# Mutating a nanobody against a Natrinema dehydrogenase

Target, a dehydrogenase from Natrinema: MTIIARFEVIPVHDGSLSEDIAQAIDALDEFDISYKMTATDTVIEANDVDEVFEAIQAAHNAVEADRIITSVEVDDQGSDQHAEDRVKSVASVLGRDPEKNM

Starting nanobody (both chains are numbered sequentially as shown): QVQLVESGGGLVQAGGSLRLSCGASGTDEGMSAMGWYRQASGKQRELVASIRINGGTNYADSVKGRFTISRDNAKNTVYLQMNSLKPEDTAVYYCKARLRQDDWMTFYWGQGTQVTVSS

In silico complex, binder last:
């Protein structure tokens, strides 16, 4: 099963956040996930939802701040489906190519 | 393409030592998290030792005090020093490392190197 998630760990303090964010990302390295840091968040692709939540918890806990805001979105499909497969699935239900109606 | 290449396996008598090496080819990217796993015939693959980029290590109980994992970041290489080898250590040893590929940080596996410990 493929899980796609995104998350952001935001330490709330004055000053630079770069070291805190680096520690959060470094914490992901031991988990059985793939990840990509974007300009706004970090995207995870994994096969086990438990690994996803454990990795995000480790990232949150790696930041040393008095107040930390962590936002998480997890898309846990019941099948091994990537984003491209979702478009194909909608086309099958519609009986037409959804790209032509966009 | 990116490949992890193990070396240093072979046949050794019980009580002997071997040093396994693992390096990445097909990339200039450094390995971050690294580990050694082994799979004996008819058994599941198991973690032997792991090392993080900051140097933190973990060991399976069965190898503590006998095996040492280390890394050389300048050579982009991880090592497993195996001392006081026992016949129970006979297995295929696999390197696992995280590398950047197309902006993704993903684990890769090596093809394995056989270690055989004779009594």
């Amino acid at each position: 099963m493929t899980i796609i998630a995104r998350f952001e760990v935001i330490p709330v303090h004055d000053g630079s956040l770069s070291e805190d964010i680096a520690q959060a990302i470094d914490a992901l390295d031991e988990f059985d996930i793939s990840y990509k840091m974007t300009a706004t968040d970090t995207v995870i692709e994994a096969n086990d939802v438990d690994e996803v939540f454990e990795a995000i918890q480790a990232a949150h806990n790696a930041v040393e701040a008095d107040r930390i805001i962590t936002s998480v979105e997890v898309d846990d499909q019941g099948s091994d489906q990537h984003a491209e497969d979702r478009v194909k699935s909608v086309a099958s239900v519609l009986g037409r190519d959804p790209e032509k109606n966009m | 393409q990116v490949q992890l290449v193990e070396s240093g396996g072979g046949l050794v008598q019980a009580g002997g030592s071997l040093r396994l090496s693992c390096g990445a080819s097909g990339t200039d990217e450094g390995m971050s998290a690294m580990g050694w796993y082994r799979q004996a015939s008819g058994k599941q693959r198991e973690l032997v030792a792991s090392i993080r980029i900051n140097g933190g290590t973990n060991y399976a109980d069965s190898v503590k005090g006998r095996f040492t994992i280390s890394r050389d970041n300048a050579k982009n290489t991880v090592y497993l020093q195996m001392n006081s080898l026992k016949p129970e250590d006979t297995a295929v040893y696999y390197c696992k490392a995280r590398l950047r590929q197309d902006d993704w940080m993903t684990f890769y596996w090596g093809q394995g190197t056989q270690v055989t410990v004779s009594s």

All structures here are predicted, and every binding outcome is computed from them rather than measured.

## p.Asn58Lys

Predicted affinity rises with p.Asn58Lys, in the binder's CDR2. The asparagine has no stable partner on the target, whereas the lysine just reaches target Glu30. The contact is marginal, but a longer, positive side chain near an acidic helix plausibly adds electrostatic attraction. This variant becomes the parent, the design on which further mutations are made.

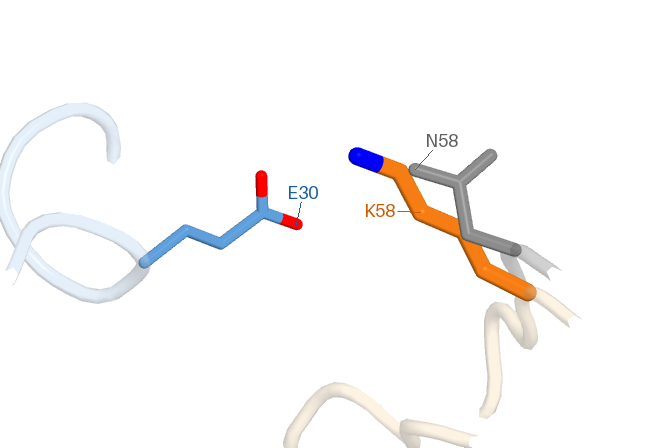
The p.Asn58Lys site and target Glu30, with the old side chain in gray, the new one in orange and the target in blue. Only one of the repeated predictions is pictured each time, with dashes for its possible hydrogen bonds; the text counts only contacts that most of the models share.

## p.Ala33Leu/p.Ile53Leu/p.Met105Ile

The variant p.Ala33Leu/p.Ile53Leu/p.Met105Ile is predicted to bind far more weakly. In the parent, CDR1 Ala33 rests on target Asp29, CDR2 Ile53 has no steady contact, and CDR3 Met105 lies against target Tyr35, their backbones hydrogen-bonded. The variant cannot be placed reliably on the target, so contacts cannot tell us which mutation is responsible. The parent stays.

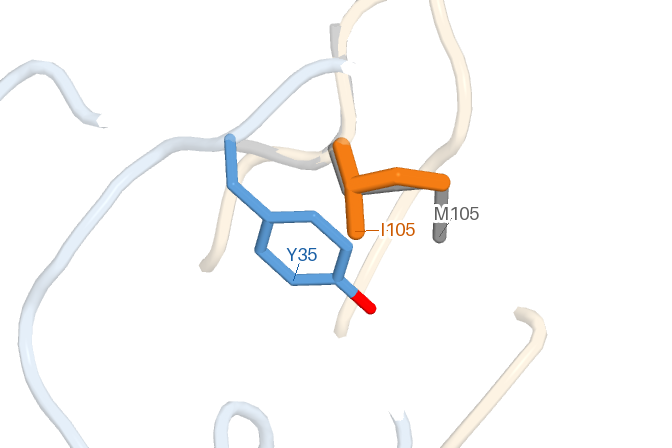
The p.Met105Ile site with target Tyr35.

## p.Thr106Asn/p.Phe107Pro

With p.Thr106Asn/p.Phe107Pro in CDR3, predicted affinity falls. The parent's Thr106 hydrogen-bonds to Ser34 on a target strand, and its Phe107 leans on Asp32 in the preceding target loop. The variant's binding position is uncertain, leaving the fate of both contacts unknown. The pair is dropped.

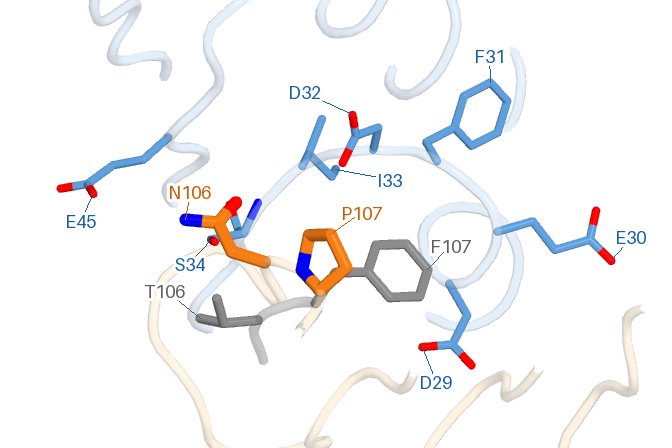
The p.Thr106Asn/p.Phe107Pro variant laid onto the parent's pose, with target Asp29 to Ser34 and Glu45.

## p.Asp103Glu/p.Phe107Pro

The CDR3 pair p.Asp103Glu/p.Phe107Pro is predicted to be helpful. Binder Asp103 already touches target Lys36, and glutamate, one methylene longer, adds a salt bridge to it. Pro107 extends the phenylalanine's contact with target Asp32 to Ile33 and Ser34.

Elsewhere, binder Arg52 meets target Asp26, and binder Lys96 and Arg98 gain hydrogen bonds to the target backbone at Phe31 and Leu28, respectively. Binder Ser32 loses its bond to target Asp29. Better charge pairing and a stiffer loop may both contribute, and both mutations enter the parent.

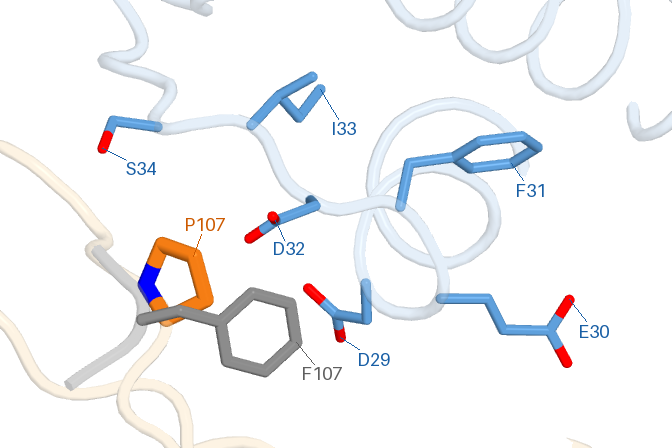
The p.Phe107Pro site with target Asp29 to Ser34.

## p.Ala33Val/p.Pro107Arg

Predicted affinity falls sharply with p.Ala33Val/p.Pro107Arg. Valine adds a branch where the parent touches target Asp29, and a long, charged arginine replaces the compact ring lying along target Asp32 to Ser34. Losing that ring's fit may matter, but there is no trustworthy model of the complex to check. Neither mutation is kept.

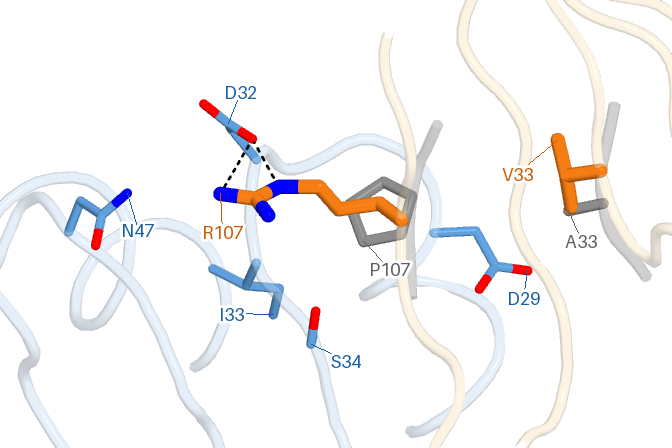
The p.Ala33Val/p.Pro107Arg sites with target Asp29, Asp32, Ile33, Ser34 and Asn47.

## p.Ala33Tyr/p.Met105Ile/p.Thr106Asn

A binder carrying p.Ala33Tyr/p.Met105Ile/p.Thr106Asn is predicted to bind more tightly. Its Tyr33 covers target Glu30 as well as Asp29. Ile105 preserves the packing and backbone hydrogen bond with target Tyr35, and Asn106 hydrogen-bonds to target Ser34, which the parent's threonine now only grazes. Binder Arg52 gains a salt bridge to target Asp29 and a bond to the Asp26 backbone, while binder Trp104 and Pro107 lose touch with target Ile44 and Asp32, respectively.

All three mutations are carried forward. Ile105 and Asn106 both appear in earlier rejected variants, a reminder that a group's outcome need not apply to each member.

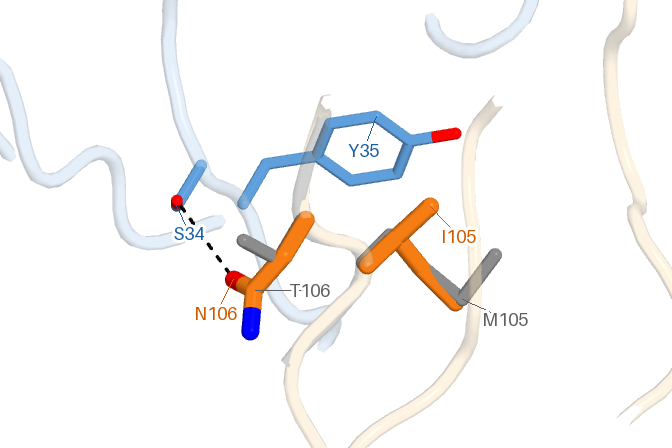
The p.Met105Ile/p.Thr106Asn sites with target Ser34 and Tyr35.

## p.Lys58Ile/p.Ile105Phe

Together, p.Lys58Ile/p.Ile105Phe are predicted to be very harmful. The parent's Lys58 by now forms a salt bridge with target Glu30, which the uncharged isoleucine merely brushes. Phe105 retains the existing contacts with target Tyr35. Binder Tyr33, Tyr37 and Ser50 gain hydrogen bonds to target Glu30, but binder Arg52 loses a salt bridge to target Asp26. Neutral bonds may be poor replacements for charge pairs here, although the phenylalanine's bulk could also contribute. The parent is unchanged.

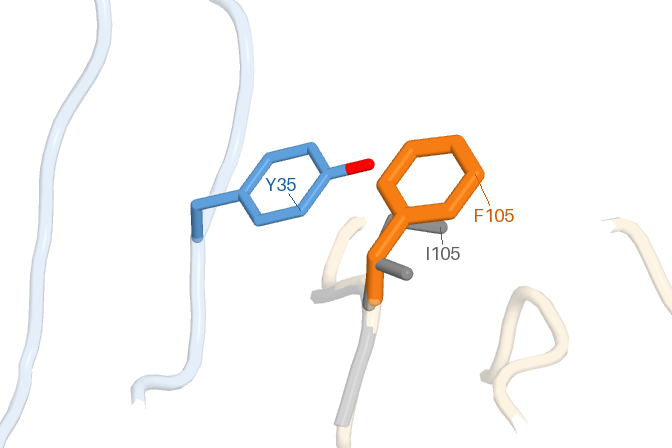
The p.Ile105Phe site with target Tyr35.

## p.Arg98Ser

The CDR3 mutation p.Arg98Ser is predicted to be harmless, with about the same affinity. Arginine bonds to the target backbone at Leu28, Asp29, Phe31 and Ile33, lies against Asp29 and Tyr35, and pairs with the Asp29 charge. Serine offers only a hydrogen bond to Asp29, and binder Lys96 also loses its bonds to the target backbone at Glu30 and Phe31.

The contacts do not explain so little change. Perhaps the cost of ordering and desolvating arginine offsets its interactions. The parent keeps Arg98.

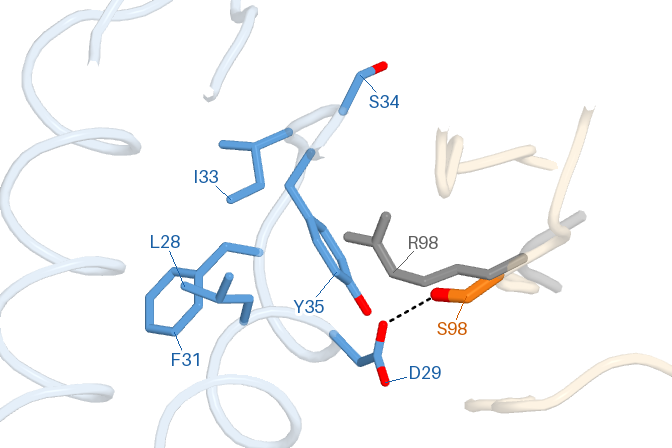
The p.Arg98Ser site with target Leu28, Asp29, Phe31 and Ile33 to Tyr35.

## p.Arg52Tyr/p.Ile105Ala

With p.Arg52Tyr/p.Ile105Ala, the nanobody is predicted to bind much more weakly. Its CDR2 Arg52 forms salt bridges with target Asp26 and Asp29. Tyrosine touches Asp29 and hydrogen-bonds to target Glu30, but supplies no positive charge. Ala105 still contacts target Tyr35 and keeps the backbone bond, with less nonpolar surface to offer. Lost charge pairing is a likely cause, though the two effects cannot be separated. Both mutations are discarded.

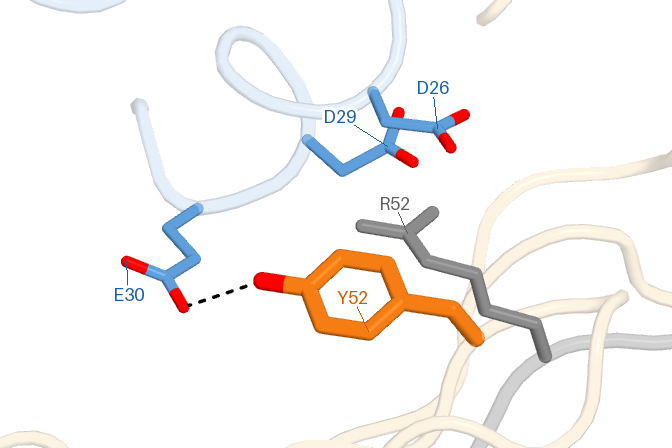
The p.Arg52Tyr site with target Asp26, Asp29 and Glu30.

## p.Met31Pro/p.Ile53Leu

Predicted affinity rises with p.Met31Pro/p.Ile53Leu, in CDR1 and CDR2. Neither position holds a steady contact before or after, and binder Lys96 loses its bond to the backbone of target Glu30, so contacts do not account for the gain. An indirect effect on loop shape is possible. This variant is the new parent.

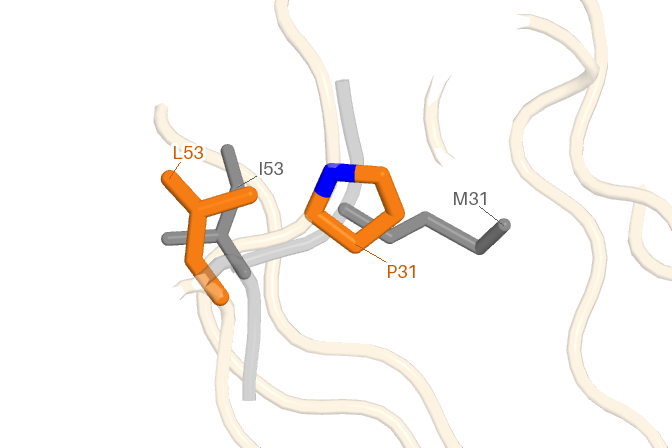
The p.Met31Pro/p.Ile53Leu sites, with no target residue near enough to draw.

## p.Trp104Ser

In CDR3, p.Trp104Ser is predicted to be severely harmful. The parent's tryptophan spreads across target Ser34 to Lys36 and Val43 to Glu45. With serine, no dependable binding arrangement emerges. The broad indole ring probably anchors the loop on these strands in a way a small polar side chain cannot. Trp104 stays.

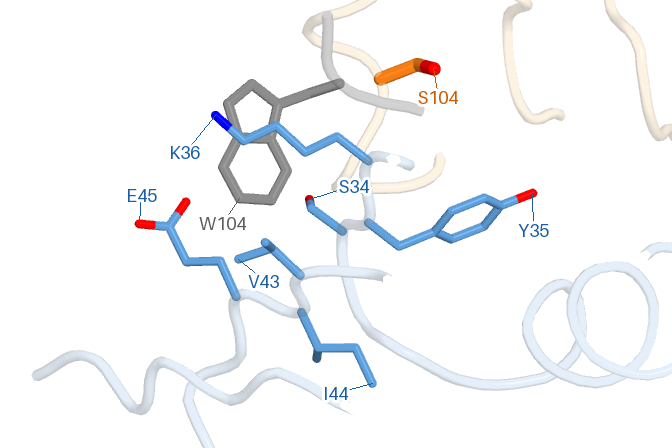
The p.Trp104Ser variant laid onto the parent's pose, with target Ser34 to Lys36 and Val43 to Glu45.

## p.Arg98Lys/p.Pro107Ser

For p.Arg98Lys/p.Pro107Ser, predicted affinity falls steeply. Lys98 still touches target Asp29 and bonds to the backbone at Phe31 and Ile33, but lacks arginine's salt bridge and backbone bond to Asp29 and its contact with Tyr35. Ser107 trades proline's packing against target Ile33 for a bond to the Phe31 backbone. Since serine is tolerated at binder position 98, suspicion leans toward the lost proline, although lysine could carry its own cost. The parent stands.

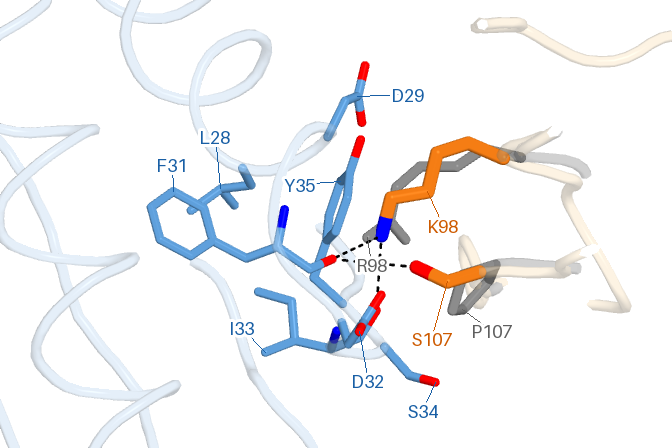
The p.Arg98Lys/p.Pro107Ser sites with target Leu28, Asp29 and Phe31 to Tyr35.

## p.Arg98Asn/p.Leu99Ile

The variant p.Arg98Asn/p.Leu99Ile is predicted to bind more tightly. Asn98 replaces arginine's wide network with hydrogen bonds to the side chain and backbone of target Asp29, while binder position 99 has no steady contact in either form. Framework Tyr37 and Trp109 gain bonds to the target's Glu30 backbone and to Asp32, respectively, and binder Pro107 settles against target Ser34. A shorter residue at 98 may let its neighbors approach, though Ile99 could also reshape the loop. Both mutations join the parent.

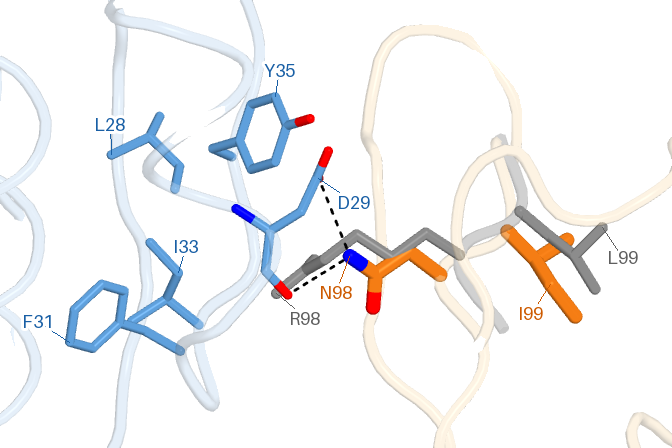
The p.Arg98Asn/p.Leu99Ile sites with target Leu28, Asp29, Phe31, Ile33 and Tyr35.

## p.Trp104Ala

Predicted affinity falls a long way with p.Trp104Ala. Alanine removes the ring covering target Ser34 to Lys36, Val43 and Glu45, and the complex can no longer be modelled with confidence. Alanine and serine fare alike, suggesting that the problem is lost surface more than added polarity. The parent retains tryptophan.

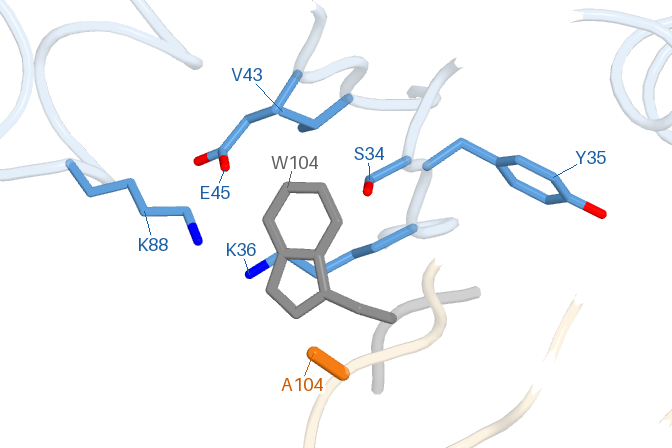
The p.Trp104Ala variant laid onto the parent's pose, with target Ser34 to Lys36, Val43, Glu45 and Lys88.

## p.Pro107Val

On its own, p.Pro107Val is predicted to be harmful. Proline sits against target Ile33 and Ser34, whereas valine only skims Phe31 to Ser34. Binder Arg52 also loses its salt bridge to target Asp26. As valine is similar in size, proline's ring shape or backbone restraint probably matters. Pro107 remains.

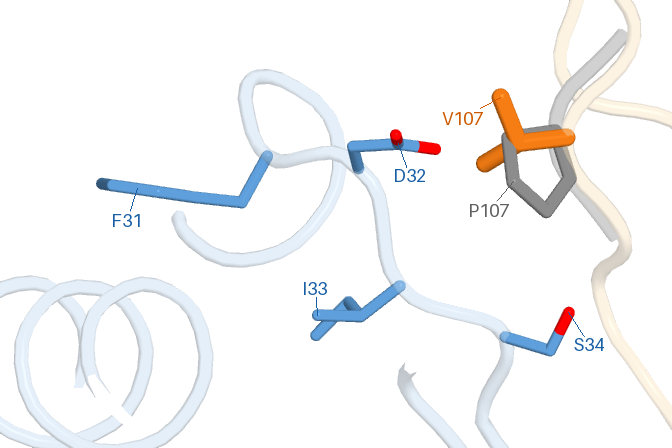
The p.Pro107Val site with target Phe31 to Ser34.

## p.Tyr33Leu/p.Asn98Ser

The combination p.Tyr33Leu/p.Asn98Ser is predicted to bind more weakly. Leu33 touches target Asp29 and Glu30, where the parent's tyrosine now touches only Asp29. Ser98 rests on Asp29 and keeps the bond to its backbone, but loses the bond to its side chain. Binder Ser32 gains a bond to target Asp29 and binder Pro107 meets target Asp32, while framework Leu47 parts from target Glu30. These mixed changes single out neither mutation, and neither is adopted.

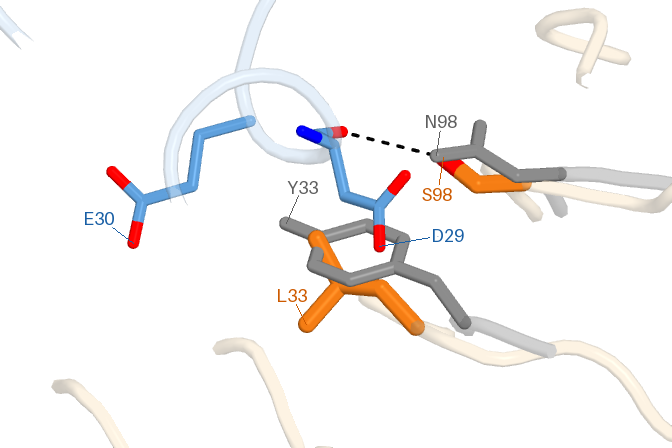
The p.Tyr33Leu/p.Asn98Ser sites with target Asp29 and Glu30.

## What this target wants from a binder

The best design carries p.Met31Pro/p.Ala33Tyr/p.Ile53Leu/p.Asn58Lys/p.Arg98Asn/p.Leu99Ile/p.Asp103Glu/p.Met105Ile/p.Thr106Asn/p.Phe107Pro. It is predicted to bind far more tightly than the start, with a confidently modelled interface.

Its sequence: QVQLVESGGGLVQAGGSLRLSCGASGTDEGPSYMGWYRQASGKQRELVASIRLNGGTKYADSVKGRFTISRDNAKNTVYLQMNSLKPEDTAVYYCKANIRQDEWINPYWGQGTQVTVSS

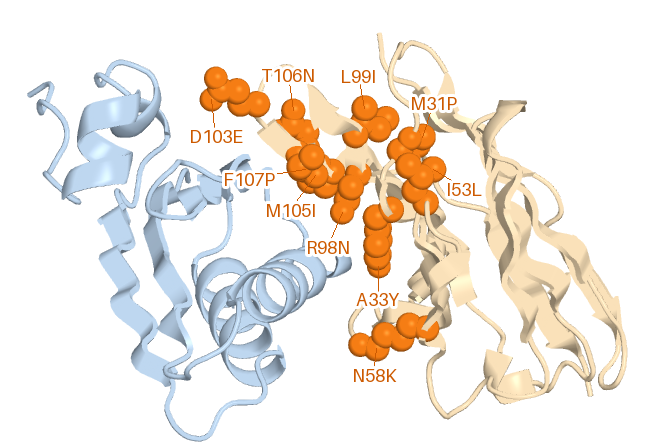
The final complex, with the target in pale blue, the binder in pale orange and side chains that differ from the start as orange spheres.

At the target's acidic helix, the predictions favor positive binder side chains: Arg52 facing Asp26 and Asp29, and Lys58 facing Glu30. Binder Tyr33 and Asn98 add packing and hydrogen bonds at target Asp29, while binder Lys96 holds the nearby backbone. Position 98 needs no charge.

Along the target's strands and adjoining loop, they favor a broad aromatic Trp104 and a compact, rigid Pro107, the preferences best supported by single mutations. Binder Glu103, Ile105 and Asn106 meet target Lys36, Tyr35 and Ser34, respectively, though their individual benefits remain unresolved.

The predictions argue against shrinking Trp104 or replacing Pro107 and, less directly, against removing the charges at binder positions 52 and 58.